Biochemist: The target is an N-acetyltransferase from a Trueperaceae bacterium: MSRASSSSEPEVKHNPAQQRFEIVLEEGTAVLVYMKVGDTLIFHHTEVPEALEGKGLASLLAKTGLDFVRENHITAGALCPFVKGYVEKHPEYQDLIKLRH

The starting binder is a nanobody, numbered sequentially along its chain: QVQLQESGGGLVQAGGSLKLSCTASGLTSSSYLMGWFRQIARKKREFVASILTSSGEINYLDSVKGRFIISRDDAKNTLYLQMNSLKPEDTAVYYCAAIPESQLGFVTEDDFYWGQGTQVTVSS

The two are predicted to dock like this:
């Protein structure tokens, strides 16, 4: 059964068989794709259909994926630029992905 | 210094096969995540397949599962990508990549060692 969200927020589903978090809407599907390596989720692809851009879907996906990593006491990596940028703007996740310069 | 050298690219008809090789030198860590990425023209580089050398754990991009097989030869420090049932959309520059296992969990693209790439062109 889908978990409840606010009436203005779309539902994020975790699809472990396809190693992704997804938001499925009538106009398309936004995804955050990872690979699981040992106890690490490495986020390598973020895609939001053009028709769904500007609705904060990529941010919601990143938040959900990073919250999952924290709740499961594992670590994360960021090969996709969106997740890296999200962590740069959201210090509460920086302990999950160490940013290097 | 870790160095990666790809080979085996070329022109092939749709439905055909190619086997890519990546010879690694300078590996100093006991284990690496090693893999293949590809860059389709005018797009960002995308993950294709990986293998963790300590456990043999393998991951594939969903669209290549069942068609591509990653493997390695420890004695030759060589990573392979057997590409079967090739489609025109598989046309890309294929890059070999490696990162020490000890660095997993704190990685971005800049943390990987990269090869120079090998062109794969699949004609219809």
């Amino acid at each position: 059964m889908s978990r409840a969200s606010s009436s203005s927020e779309p539902e994020v589903k975790h699809n472990p068989a396809q190693q992704r978090f997804e938001i499925v809407l009538e106009e398309g599907t936004a995804v955050l794709v990872y690979m699981k390596v040992g106890d690490t989720l490495i986020f390598h692809h973020t895609e939001v259909p053009e028709a769904l851009e500007g609705k904060g879907l990529a941010s919601l996906l990143a938040k959900t994926g990073l919250d999952f990593v924290r709740e499961n006491h594992i670590t994360a990596g960021a090969l996709c630029p969106f997740v890296k940028g999200y962590v740069e703007k959201h210090p509460e996740y920086q302990d999950l992905i160490k940013l290097r310069h | 210094q870790v160095q990666l050298q790809e080979s085996g690219g070329g022109l092939v008809q749709a439905g055909g096969s190619l086997k890519l090789s990546c010879t690694a030198s300078g590996l100093t860590s006991s284990s690496y995540l090693m893999g293949w990425f590809r860059q389709i023209a005018r797009k960002k580089r995308e993950f294709v397949a990986s293998i963790l050398t300590s456990s043999g754990e393998i991951n594939y991009l969903d669209s290549v599962k069942g068609r591509f097989i990653i493997s390695r030869d420890d004695a030759k420090n060589t990573l392979y990508l057997q590409m079967n049932s090739l489609k025109p959309e598989d046309t890309a520059v294929y890059y070999c990549a490696a990162i020490p296992e000890s660095q997993l969990g704190f990685v971005t693209e800049d943390d990987f060692y990269w090869g120079q790439g090998t062109q794969v062109t699949v004609s219809s």

Where do they meet?

Structural biologist: On target strands carrying M35, V37, H44 and A78, and neighbouring loops carrying L79, K98 and R100. All structures and binding effects here are computed, not measured. Each design is compared with the reference, the best so far.

Biochemist: How do the binder swaps L33Y and E109I alter recognition?

Structural biologist: It is predicted to worsen, with no reliable placement of the binder. In CDR1, L33 rested against target V37, while E109 in CDR3 only grazed target A78 and L79. Either swap could be responsible.

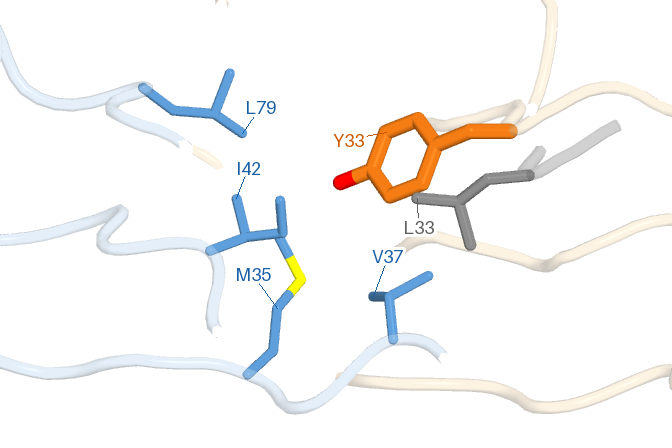
L33Y near target M35, V37 and I42, with the old side chain gray, the new orange and target residues blue. In every panel, a dashed line is a polar contact in that particular model; the discussion ignores those that don't recur across predictions.

Biochemist: Might Q103E with G105P, in CDR3, bind more poorly?

Structural biologist: No, it should bind far better, and becomes the reference. Neither residue at 103 holds a steady contact, but P105 settles against target T75, which glycine only brushed. Binder F106 gains a backbone hydrogen bond to target K98, and binder L61 and L104 reach target H45 and I42, although L33 and E57 lose contacts. Proline may stiffen the loop helpfully, but neither swap is tested alone.

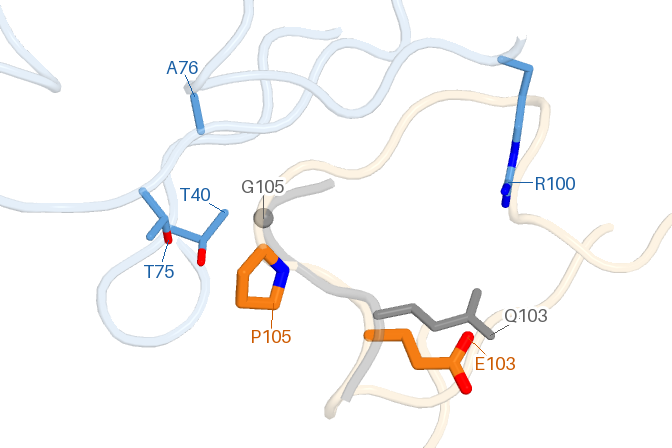
G105P and Q103E with target T40, T75, A76 and R100.

Biochemist: Suppose T108S were introduced into CDR3?

Structural biologist: Binding would probably weaken. Serine still touches target K84, but the binder shifts, losing L61's and L104's hydrophobic contacts while gaining others around target V37. Threonine's methyl may help seat the loop.

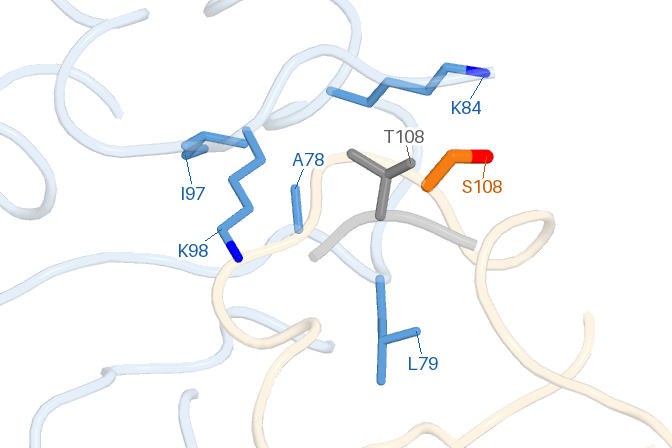
T108S with target A78, L79 and K84.

Biochemist: How do V107I and D111Q, in CDR3, affect recognition?

Structural biologist: The prediction is much worse. I107 keeps the backbone hydrogen bond to target A78, but neutral Q111 merely touches target R100, where aspartate formed a salt bridge. That loss is a plausible cause, though isoleucine's bulk may contribute.

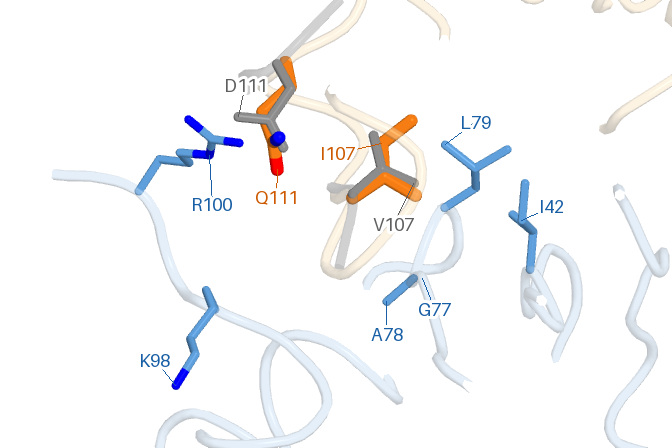
V107I and D111Q with target A78 and R100.

Biochemist: Might P105D with V107A bind more poorly?

Structural biologist: Yes, far poorer binding is expected. The new residues keep their contacts with target T75 and A78, but binder F106 leaves T75 and binder E109 loses its salt bridge to target K84. Removing proline's ring and shrinking valine may together loosen the loop.

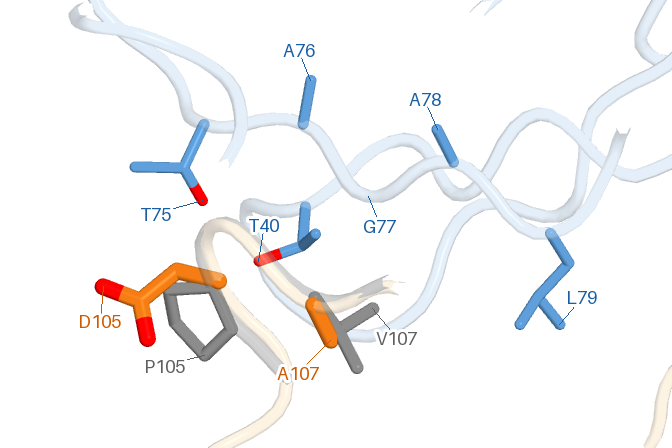
P105D and V107A with target T75, A76 and A78.

Biochemist: Suppose CDR3 carried L104A and F106D?

Structural biologist: Binding would likely weaken. Alanine keeps target V37 but trades I42 for T40. Aspartate hydrogen-bonds to the target backbone, yet gives up the ring's contacts with target T75, L96 and I97. Both swaps remove hydrophobic surface, which may explain it.

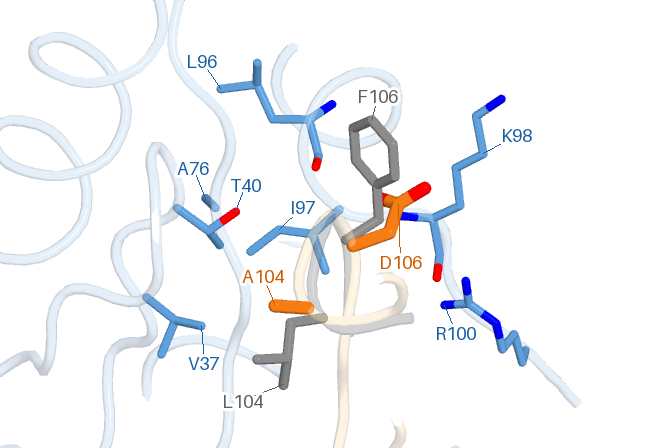
F106D and L104A with target V37, T40, L96 and K98.

Biochemist: How does F112W, in CDR3, alter recognition?

Structural biologist: It worsens sharply in the prediction. Both rings lie against target L79, but with tryptophan the binder loses the E109 salt bridge and L61's contact with target H45. The larger ring may nudge it out of position.

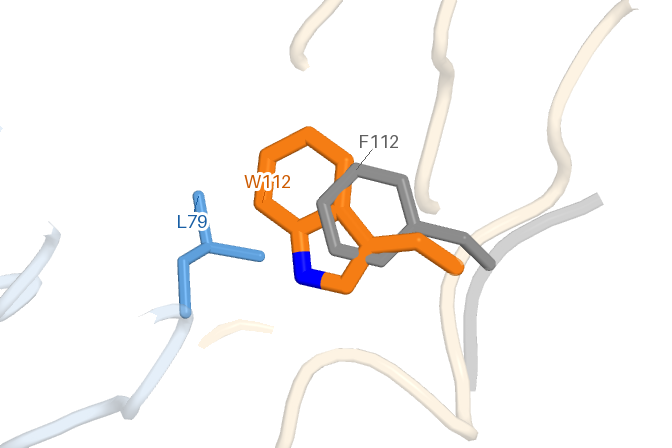
F112W beside target L79.

Biochemist: Might E109Q bind more poorly?

Structural biologist: Yes, it is expected to be much poorer. Glutamine turns to target L79 and hydrogen-bonds to its backbone, abandoning the salt bridge with target K84. With size almost unchanged, charge seems to be what matters.

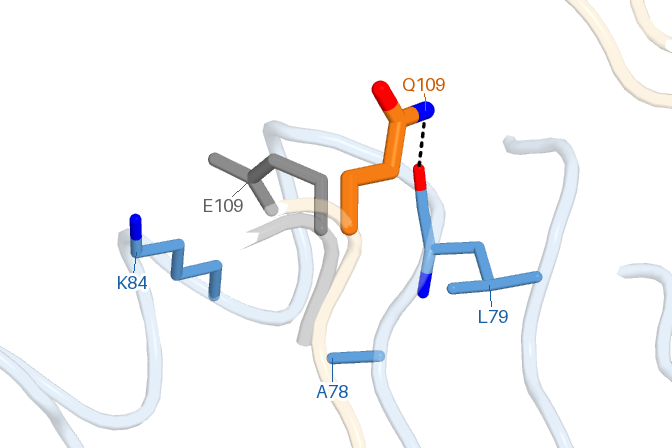
E109Q with target A78, L79 and K84.

Biochemist: Suppose L33K and F112W were combined?

Structural biologist: Binding would probably weaken greatly, and no dependable pose emerges. L33 skimmed target M35 and I42, unpromising company for a charge. But replacing F112 against target L79 already fares badly alone, so lysine's share is unclear.

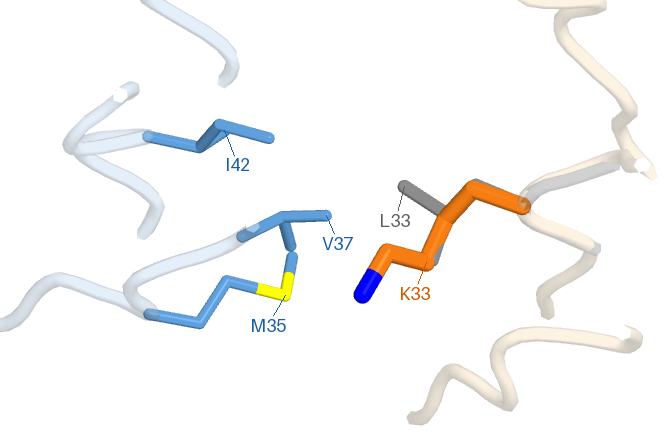
L33K, overlaid on the earlier pose, with target M35, V37 and I42.

Biochemist: How does L52E, in CDR2, change recognition?

Structural biologist: It is predicted to improve, and this becomes the reference, keeping E103 and P105. Glutamate lies against target V37 just as leucine did. Target K36 is nearby, but no salt bridge appears, so the contacts leave the gain unexplained.

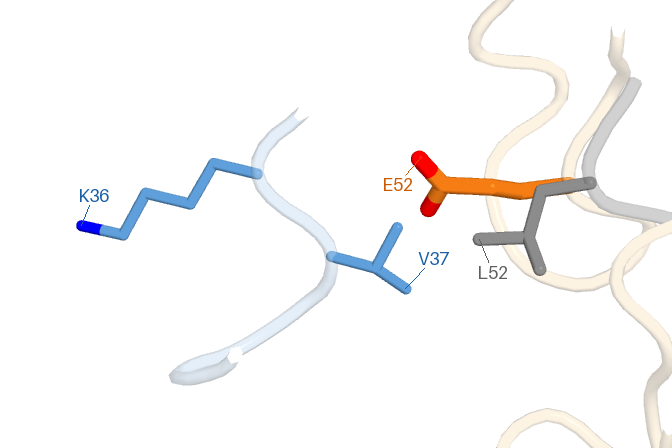
L52E with target K36 and V37.

Biochemist: Might S50A with F106W bind more poorly?

Structural biologist: No, binding should be similar, and the reference stays. In CDR2, alanine touches target M35 as serine did. Tryptophan keeps phenylalanine's contacts and adds target I97, suggesting room for a larger ring.

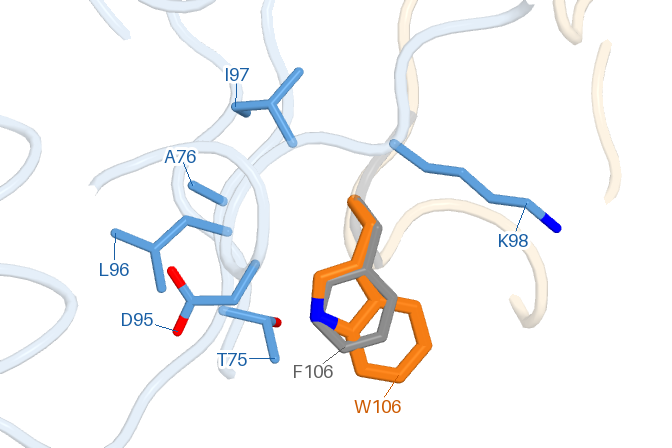
F106W with target T75, L96, I97 and K98.

Biochemist: Suppose we had N59L in CDR2?

Structural biologist: Binding would likely be far weaker. Asparagine hydrogen-bonds to target Q19 and leans on M35. Leucine, similar in size but nonpolar, cannot make that bond and only grazes target K36 and V37. The binder's E109 salt bridge also disappears.

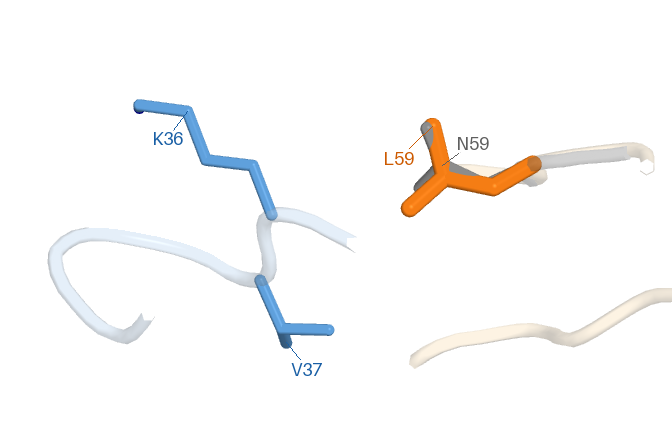
N59L, with the old binder overlaid on the new pose, near target K36 and V37.

Biochemist: How does T108I alter recognition?

Structural biologist: The model has it worsening. Isoleucine contacts target L99 instead of K84, and neighbouring binder E109 loses K84 too. Since serine also falls short, threonine's particular size and shape may suit this spot.

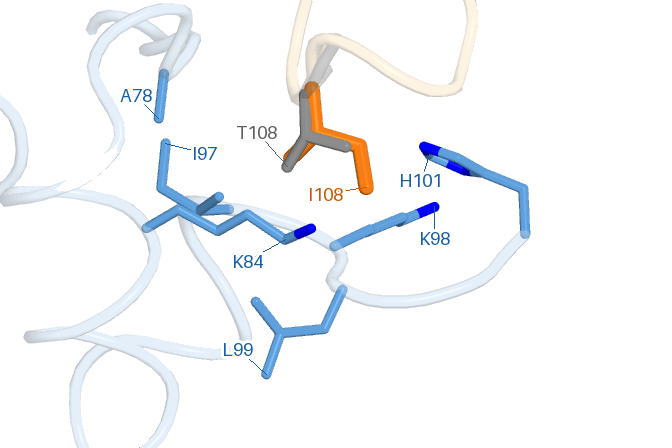
T108I with target K84 and L99.

Biochemist: Might N59T with T108E bind more poorly?

Structural biologist: Yes, much poorer binding is expected, and the pose is uncertain. Threonine may be too short for asparagine's bond to target Q19, and glutamate at 108 brings no evident rescue despite nearby target K84. Their effects cannot be separated.

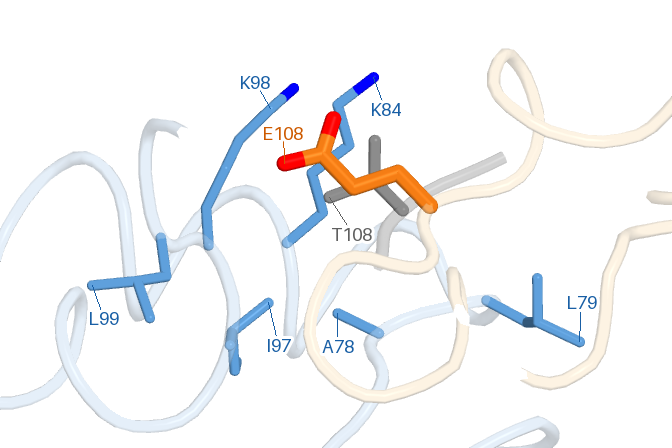
T108E with target L79, K84 and L99.

Biochemist: Suppose E52W and L104Y were introduced?

Structural biologist: Binding would probably fall steeply, with no convincing placement. Both original residues touch target V37, and L104 also meets target I42. Large aromatics might crowd that patch, singly or together.

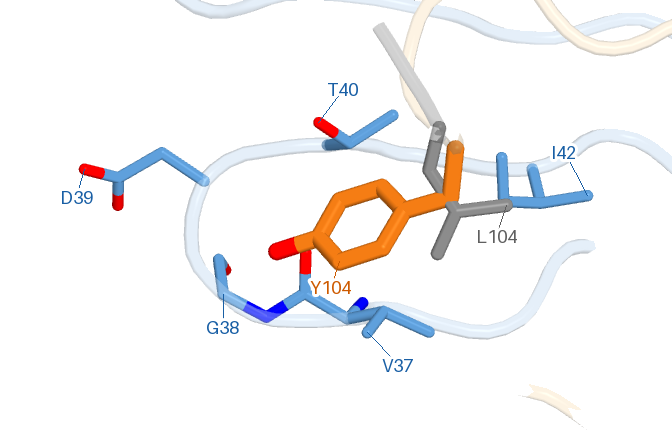
L104Y, overlaid on the earlier pose, with target V37, T40 and I42.

Biochemist: How does L33T affect recognition?

Structural biologist: It is predicted to worsen greatly, leaving the pose unresolved. In the current reference, leucine rests on target M35. Shorter, more polar threonine probably covers that methionine poorly.

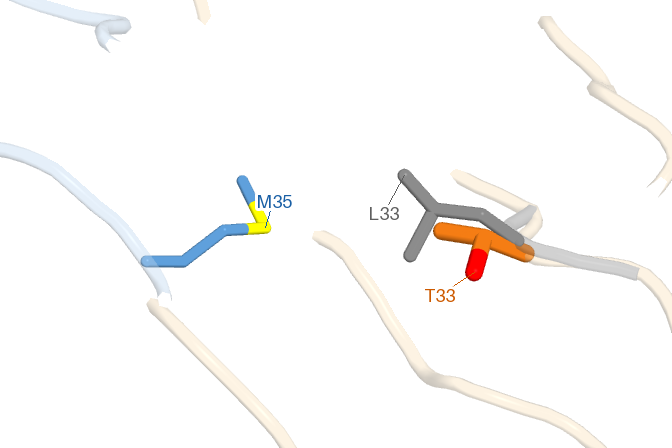
L33T, overlaid on the earlier pose, beside target M35.

Biochemist: Might F106D alone bind more poorly?

Structural biologist: Yes, it should bind far more poorly. Aspartate keeps the backbone bonds to target A76 and K98 and even gains a salt bridge with R100, but loses T75 and L96. The charge pair apparently cannot replace an aromatic ring's coverage.

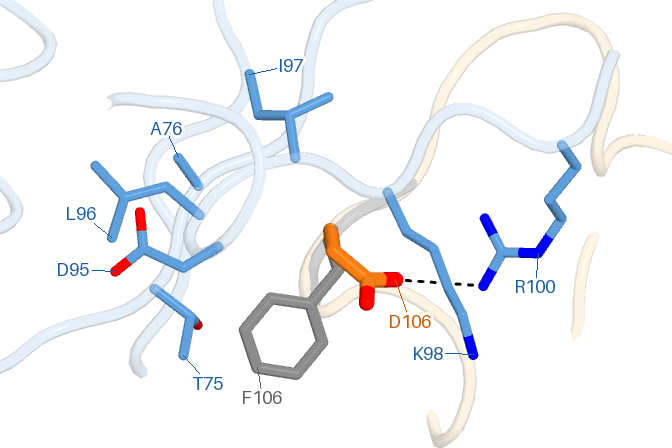
F106D with target T75, L96, K98 and R100.

Biochemist: Suppose V107T were introduced?

Structural biologist: Probably little would change, and the reference stands. Threonine has nearly valine's shape, and the hydrogen bond to target A78 uses the backbone, so it persists.

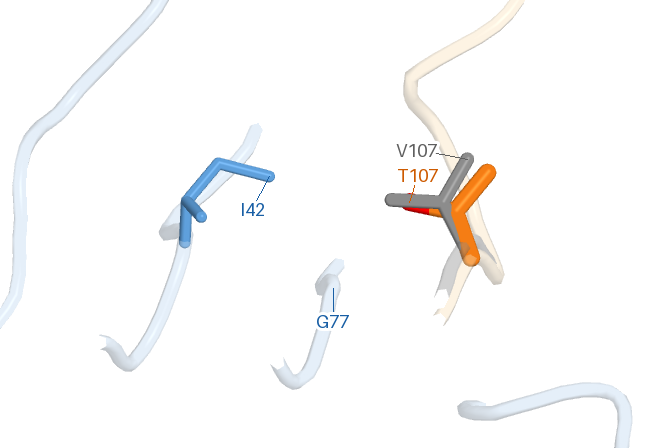
V107T with target I42 and G77.

Biochemist: Which design is best overall?

Structural biologist: The one carrying L52E, Q103E and G105P, predicted to bind far better than the start, with a confidently modelled interface: QVQLQESGGGLVQAGGSLKLSCTASGLTSSSYLMGWFRQIARKKREFVASIETSSGEINYLDSVKGRFIISRDDAKNTLYLQMNSLKPEDTAVYYCAAIPESELPFVTEDDFYWGQGTQVTVSS

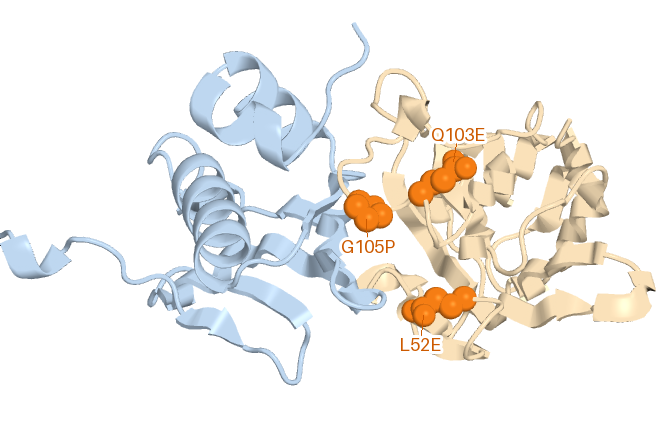
The final complex, target pale blue and binder pale orange, with side chains that differ from the start as orange spheres.

Biochemist: What does this target want from a binder?

Structural biologist: The predictions favor a CDR3 whose backbone at 106 and 107 pairs with target A76, A78 and K98. They favor proline at 105, introduced alongside E103, an aromatic at 106 over target T75 and L96, and valine or threonine at 107. Threonine suits 108, and phenylalanine at 112 suits target L79. Acidic side chains belong at 109, facing target K84, and probably at 111, facing target R100.

Around target M35, V37 and I42, the models prefer binder leucines at 33 and 104 and glutamate at 52, with binder N59 bonding to target Q19. Binder framework residues F37, F47 and L61 add contacts, though these go untested.

The predictions argue against neutralising E109, enlarging F112, shortening L33, making N59 hydrophobic, or trading the ring at 106 for a charge, even one that forms a salt bridge.